Fitting a minibinder to a bacterial phosphotyrosine protein phosphatase I domain

This site mixes exposed hydrophobic and aromatic side chains with hydroxyls, histidines and charges of both signs. A binder must cover the greasy patches while offering partners to the polar groups it shields from water.

Target sequence: MRFLFVCTGNTCRSPIAERLARRLYPEHEWQSAGVMPLYELQPLSARVITEAGGSAEGFSGQDVHDLDLSQFDHVILIGETARNHSGPLPEGVGQHIWYIFDPYNAIGTDEERLEIYREAREEILSHLEELASELGLEKASAG

Starting binder, 63 residues: MSRRLRRLRRLLEEIAREDPPEVAVIKFYERYAGDLDAESPEAREAREVAYEFARENGLSRRQ

The predicted pose of the binder on its target:
Amino acid sequence: MRFLFVCTGNTCRSPIAERLARRLYPEHEWQSAGVMPLYELQPLSARVITEAGGSAEGFSGQDVHDLDLSQFDHVILIGETARNHSGPLPEGVGQHIWYIFDPYNAIGTDEERLEIYREAREEILSHLEELASELGLEKASAG
Amino acid sequence: MSRRLRRLRRLLEEIAREDPPEVAVIKFYERYAGDLDAESPEAREAREVAYEFARENGLSRRQ
Repeated sequence: MRFLFVCTGNTCRSPIAERLARRLYPEHEWQSAGVMPLYELQPLSARVITEAGGSAEGFSGQDVHDLDLSQFDHVILIGETARNHSGPLPEGVGQHIWYIFDPYNAIGTDEERLEIYREAREEILSHLEELASELGLEKASAG
Repeated sequence: MSRRLRRLRRLLEEIAREDPPEVAVIKFYERYAGDLDAESPEAREAREVAYEFARENGLSRRQ
């Protein structure tokens, strides 16, 4: 199946979701986009992706409004702005809404901000596991 | 630039005094457009201001 994660900037929540979903469920296609994309992956997003075994290489943001959403089986809207500004989903596309706080807004020392990103990552992984269970997706195995 | 666009720009610049530009532009958009209909004049104007600010600060590839 083909999946799209959407958040506001496509620099934190949706890239983390995309890159960890690719690691965990590699038999499916995972992309992400933003409703007002900034295009470059935030360094702390890349850090928490790689800590969890995902790849941040080659990431480039994209605008959800430039995509033909009918090509996806499921669209996951992360946050209220993504929900309101992604446009109507085509018939037959599964819609999922995740409310995960935006770690991008975190202010503090580098270590304090990193911990906020790790918490967001863990919440993303929890939602992803629930989605995978509902849809019968199987995780990658070492053997 | 219209009077409404200048007001929105000032609001974004106020946020940017306290936050880095990449944070400020997202906060601005979510605060002043996020709950609006995306096709409304107000949301389109906020998007225009946000993209112009992002471009000026090297945050966006949209021209």

All structures and binding outcomes here are computed, with no affinity measurement behind them. Each mutant is made from, and compared with, the baseline, the best design up to that point.

1. The first swap is arginine 62 to phenylalanine, in the binder's tail, where Arg62 lies against target Tyr39. The mutant is predicted to bind far worse. It finds no reliable docking position, so the reason is unclear, although an aromatic pairing is chemically plausible.

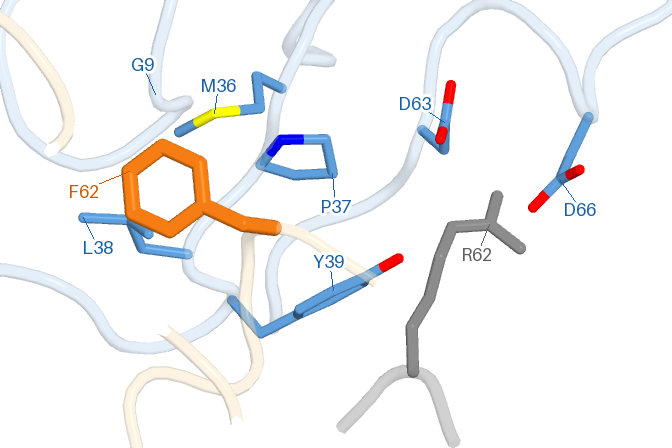
Arginine 62 to phenylalanine, overlaid on the baseline pose near Tyr39 and Asp63, with the old side chain gray, the new one orange and target residues blue. Dashes in these pictures mark polar contacts in a single prediction; some don't hold up in repeat predictions, and the text doesn't count them.

2. In helix 3, where the binder's ring rests on target Met36, the swap is tyrosine 51 to glutamate. This mutant underperforms badly in silico, and its placement is uncertain. A carboxylate is probably a poor cover for methionine's nonpolar side chain.

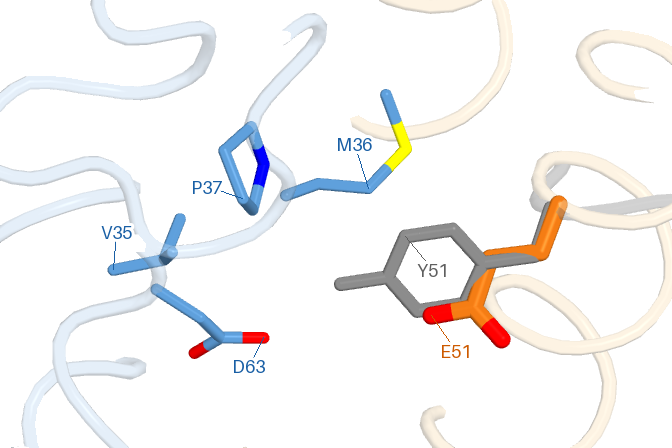
Tyrosine 51 to glutamate, overlaid on the baseline pose near Met36 and Asp63.

3. Alanine 38 to glutamine lengthens a binder loop residue that touches target His85. Predicted binding is essentially unchanged. Gln38 keeps that contact and hydrogen-bonds to target His65, perhaps only replacing a bond to water. Alanine stays.

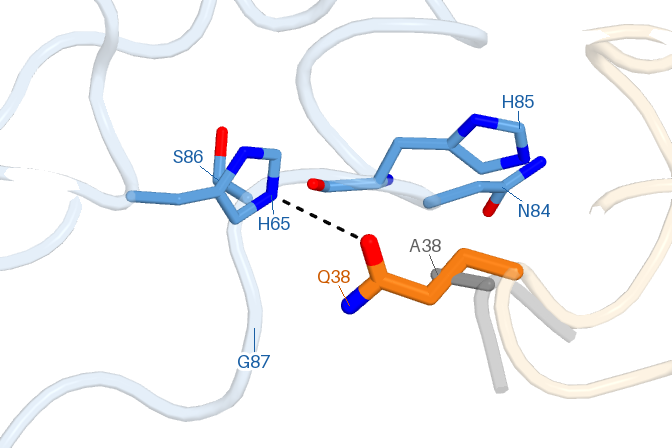
Alanine 38 to glutamine, with His65 and His85.

4. Arginine 62 to leucine revisits the tail's contact with target Tyr39. The mutant is inferior by the score. Leu62 still leans on the tyrosine, so the contacts leave the loss unexplained.

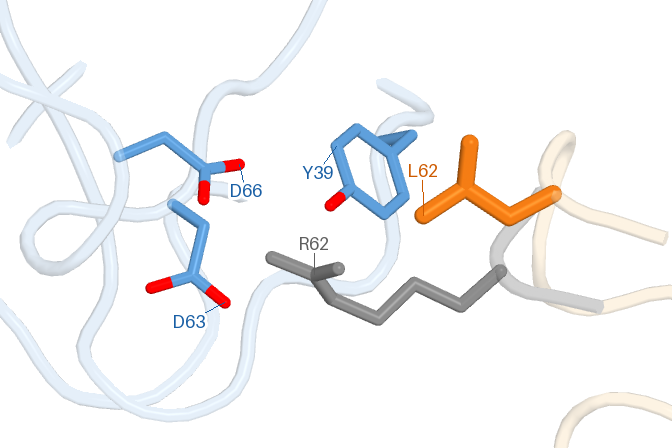
Arginine 62 to leucine, with Tyr39 and Asp63.

5. Two swaps come together, tyrosine 29 to tryptophan and glycine 34 to arginine. Tyr29, in helix 2, touches target Met36, Thr81 and His85 and hydrogen-bonds to the histidine, while the backbone of loop residue Gly34 bonds to target Asn84. The pair is predicted to bind more weakly, with no dependable pose. Losing the hydroxyl or crowding the loop could each be responsible.

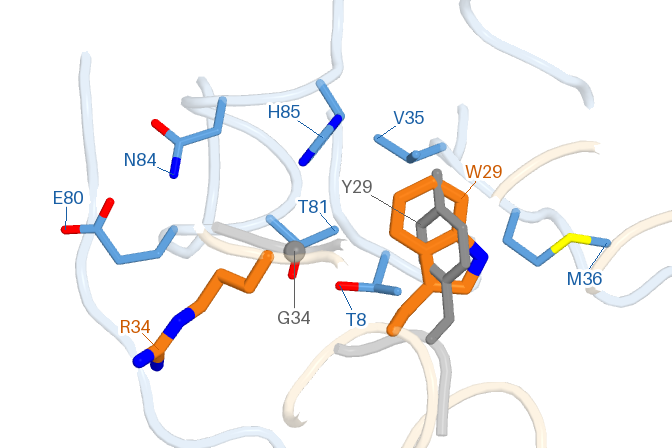
Tyrosine 29 to tryptophan and glycine 34 to arginine, with Met36, Thr81, Asn84 and His85.

6. Isoleucine 26 to methionine alters a helix 2 residue nestled among target Thr8, Leu38 and Tyr104. The mutant underperforms in silico and cannot be placed with confidence. Methionine is also hydrophobic, so the branched shape of isoleucine may be what suits this spot.

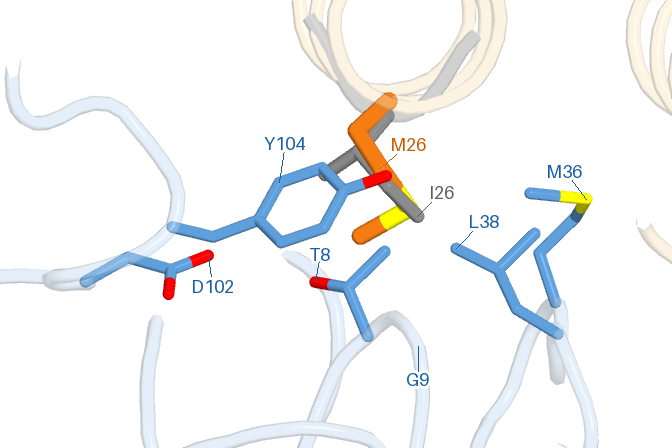
Isoleucine 26 to methionine, with Thr8, Leu38 and Tyr104.

7. Alanine 38 to asparagine puts a short amide at the binder's contact with target His85. The score is about level. Asn38 adds a hydrogen bond to that histidine, but as with glutamine, the bond seems only to repay the cost of shedding water. The baseline stands.

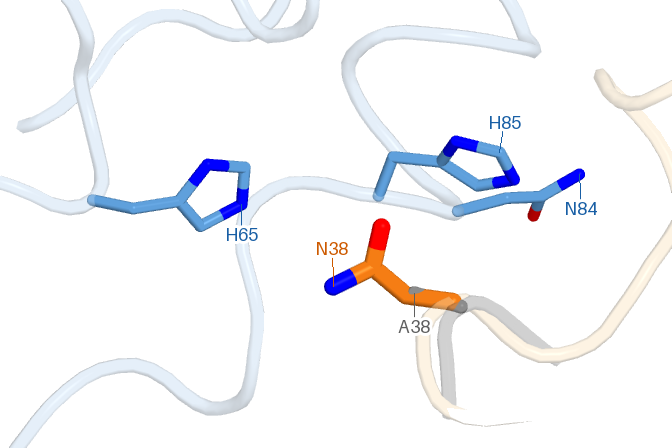
Alanine 38 to asparagine, with His65 and His85.

8. Binder Val25 sits in helix 2 against target Met36 and Leu38, and the swap is valine 25 to asparagine. Predicted binding is far worse, and no clear pose emerges. The amide likely lacks partners on this greasy patch, and asparagine may also destabilize the helix.

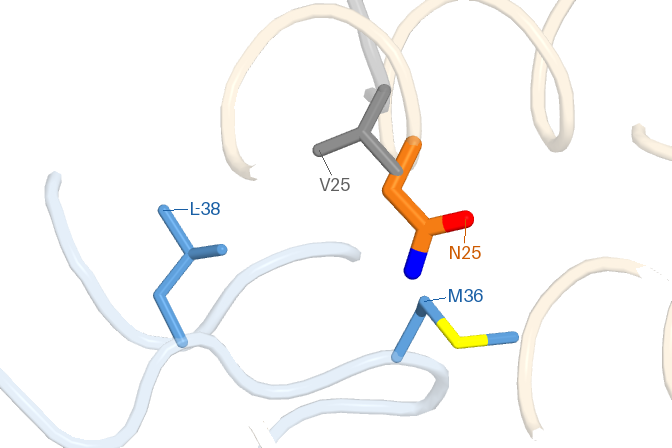
Valine 25 to asparagine, with Met36 and Leu38.

9. Arginine 47 to tyrosine replaces a helix 3 residue that only grazes target His85. The mutant performs about equally in silico. Tyr47 reaches target Met36 and hydrogen-bonds to Asp63, yet these contacts bring no evident gain, and arginine remains.

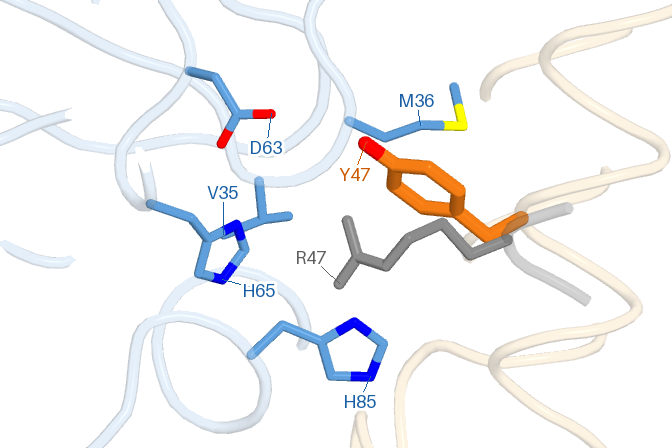
Arginine 47 to tyrosine, with Met36, Asp63 and His85.

10. Glutamate 45 to alanine changes a helix 3 residue with no lasting contact to the target. The mutant is predicted to bind better and becomes the baseline. Ala45 makes no steady contact either, so any effect is presumably indirect, perhaps through a firmer helix or one less negative charge.

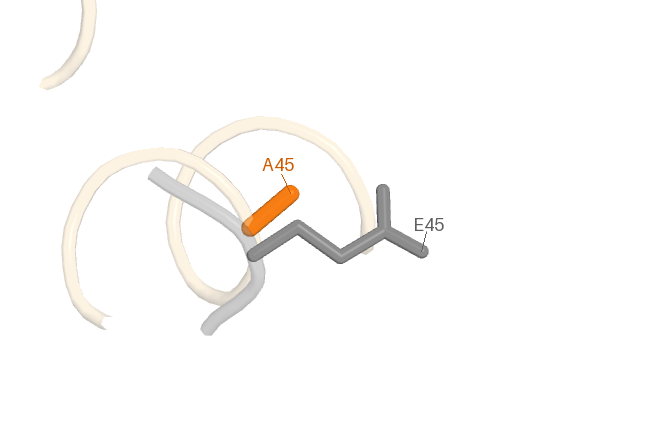
Glutamate 45 to alanine, with no target residue near enough to draw.

11. Alanine 54 to lysine is paired with arginine 61 to lysine. Ala54, in helix 3, brushes target Leu38; Arg61, in the tail, lies on target Tyr39 and hydrogen-bonds to its neighbours Ser60 and the Gly61 backbone. The mutant is far inferior by the score and has no trustworthy pose. Lysine may not reproduce arginine's flat, multiply bonding tip, but this mutant cannot separate the two swaps.

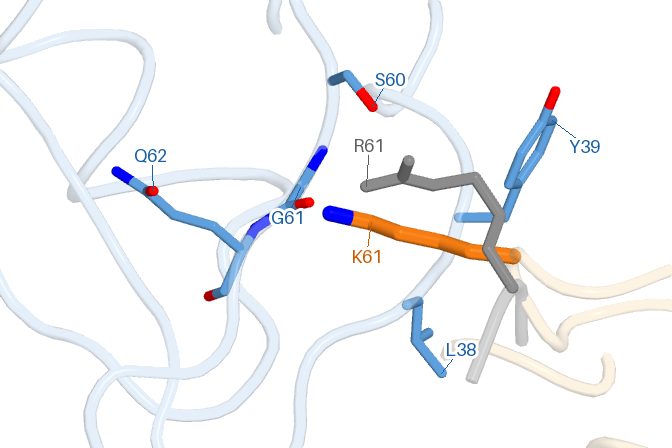
Arginine 61 to lysine, overlaid on the baseline pose near Tyr39, Ser60 and Gly61.

12. Glutamate 30 to alanine removes a helix 2 carboxylate. Glu30 touches target Thr8 and Thr81, hydrogen-bonds to Thr8 and forms a salt bridge with Arg13, though it lies near the like-charged Asp102. The mutant is predicted to bind much more weakly. Ala30 only skims Thr81, and binder Lys27 leaves target Asn105, while binder Arg62 gains a salt bridge to target Asp63. The polar groups around position 30 appear to need a partner.

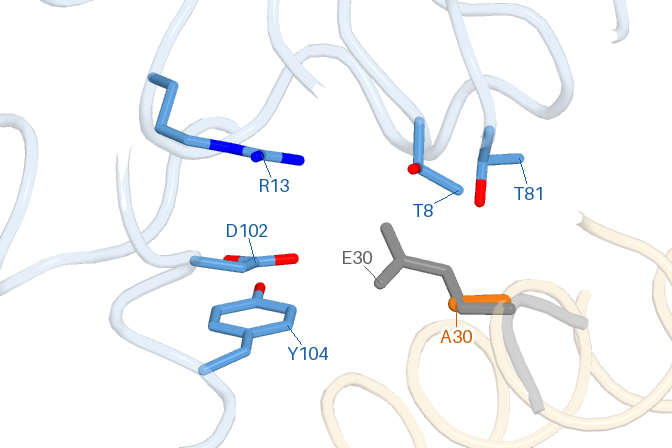
Glutamate 30 to alanine, with Thr8, Arg13, Thr81 and Asp102.

13. Glutamate 30 to aspartate shortens that same acid, and arginine 62 to isoleucine changes a tail residue that has no steady target contact in this baseline. The mutant outperforms in silico, and both swaps carry forward. Asp30 hydrogen-bonds to target Thr8 and Thr81 and stays near Asp102, without the Arg13 salt bridge; Ile62 just reaches target Asp63. Bonding to the threonines may matter more than the ion pair, although neither swap can be credited alone.

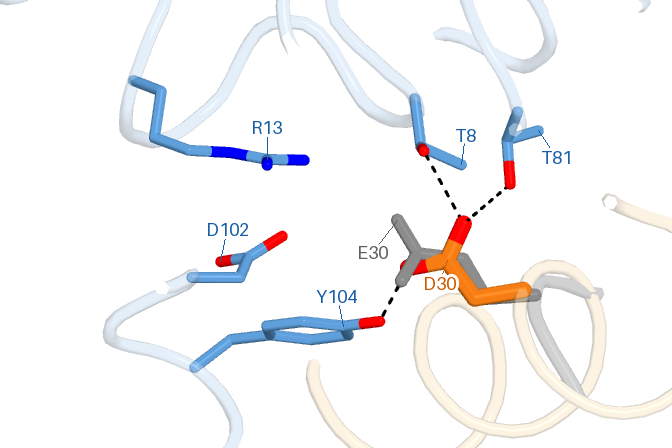
Glutamate 30 to aspartate, with Thr8, Arg13, Thr81 and Asp102.

14. Arginine 47 to histidine accompanies serine 60 to aspartate. Binder Arg47 now hydrogen-bonds to the backbone of target Val35, and binder Ser60 lightly touches target Pro37 and Tyr39. The result is predicted to bind far worse. His47 holds no steady contact and Asp60 only grazes Tyr39. Binder Val25 also loses target Leu38, and binder Leu59 loses its backbone bond with Tyr39, suggesting that either swap, or both, loosens this flank.

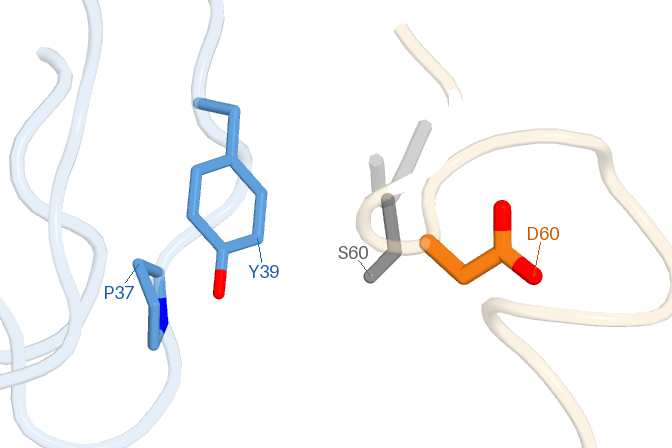
Serine 60 to aspartate, with Pro37 and Tyr39.

15. Glycine 34 to lysine adds a side chain where the binder's backbone bonds to target Asn84. This mutant underperforms by a wide margin in silico. The bond survives, Lys34 meets target Thr81, and binder Tyr51 gains a hydrogen bond to target Asp63, so the contacts do not account for the drop. The loop may need glycine's backbone freedom, which would also fit the earlier mutant carrying Arg34.

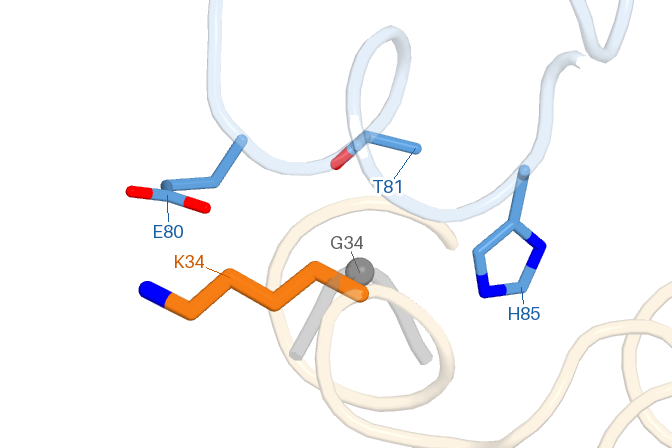
Glycine 34 to lysine, with Glu80, Thr81 and His85.

16. Isoleucine 26 to alanine trims the side chain lodged among target Thr8, Leu38 and Tyr104. The mutant is greatly inferior by the score, and its docking is unresolved. Together with the methionine result, this suggests that the spot needs both bulk and the right shape.

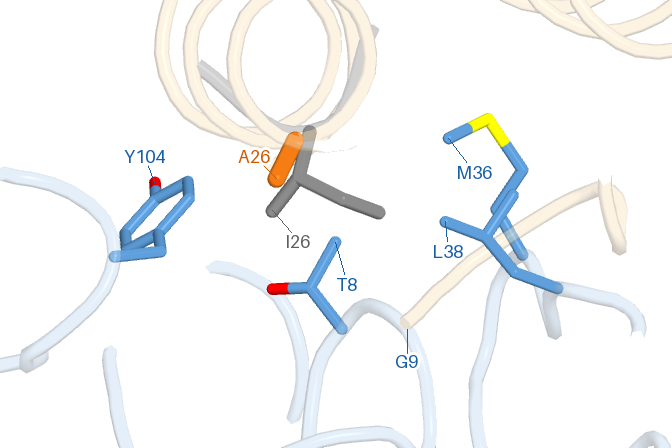
Isoleucine 26 to alanine, overlaid on the baseline pose near Thr8, Leu38 and Tyr104.

17. Alanine 54 to lysine is now made alone, at the residue that brushes target Leu38. The mutant is predicted to bind more tightly and is kept. Lys54 lies along target Met36 and hydrogen-bonds to the Pro37 backbone, plausibly using both its hydrocarbon stem and its amine. Binder Glu22, Ile26 and Tyr29 gain contacts with target Leu38, Met36 and Val35 respectively, while binder Val25 leaves the patch and Leu59 loses its backbone bond to Tyr39. This casts suspicion on Lys61 in the earlier pairing, though the baseline has since changed.

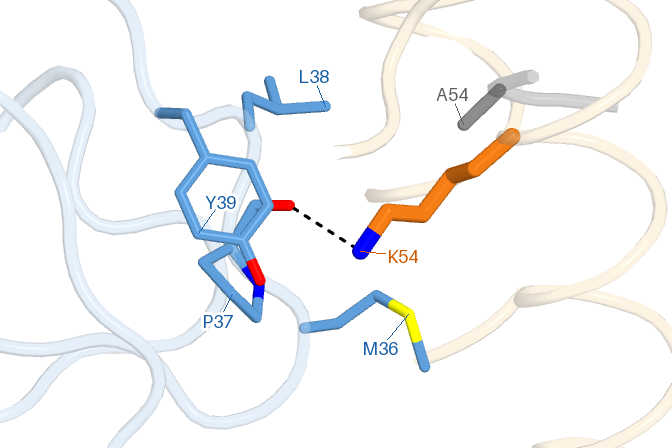
Alanine 54 to lysine, with Met36, Pro37 and Leu38.

The best design overall carries Asp30, Ala45, Lys54 and Ile62. It is predicted to bind far better than the starting binder, with a confidently modelled interface.

Final sequence: MSRRLRRLRRLLEEIAREDPPEVAVIKFYDRYAGDLDAESPEARAAREVAYEFKRENGLSRIQ

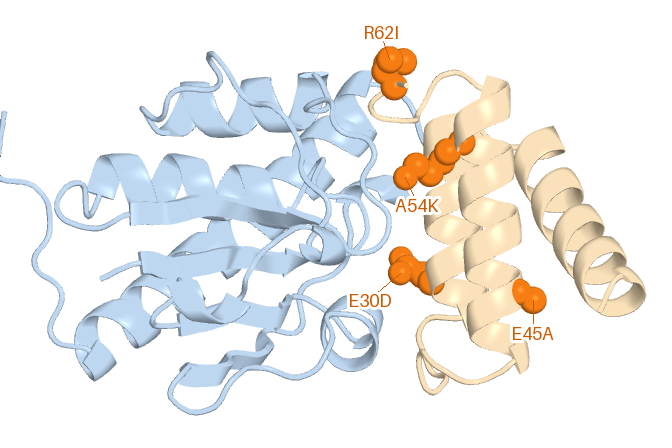
The final complex, with the target pale blue, the binder pale orange and side chains that differ from the start as orange spheres.

The predictions favor hydrophobic cover for target Met36, Leu38 and Tyr104, supplied by a branched Ile26 and the rings of Tyr29 and Tyr51, with Lys54 reaching across Met36 to the backbone beyond. They favor an acid at binder position 30 that hydrogen-bonds to target Thr8 and, as aspartate, to Thr81. The best design also keeps Tyr29 bonded to target His85, Gly34 in the loop against Asn84 and Arg61 on Tyr39, with alanine at position 45, away from the interface.

They disfavor asparagine at binder position 25, glutamate at 51, a smaller or unbranched residue at 26, alanine at 30 and lysine at 34. Hydrophobic swaps at 62 give mixed results, and added hydrogen bonds from 38 or 47 bring no predicted advantage.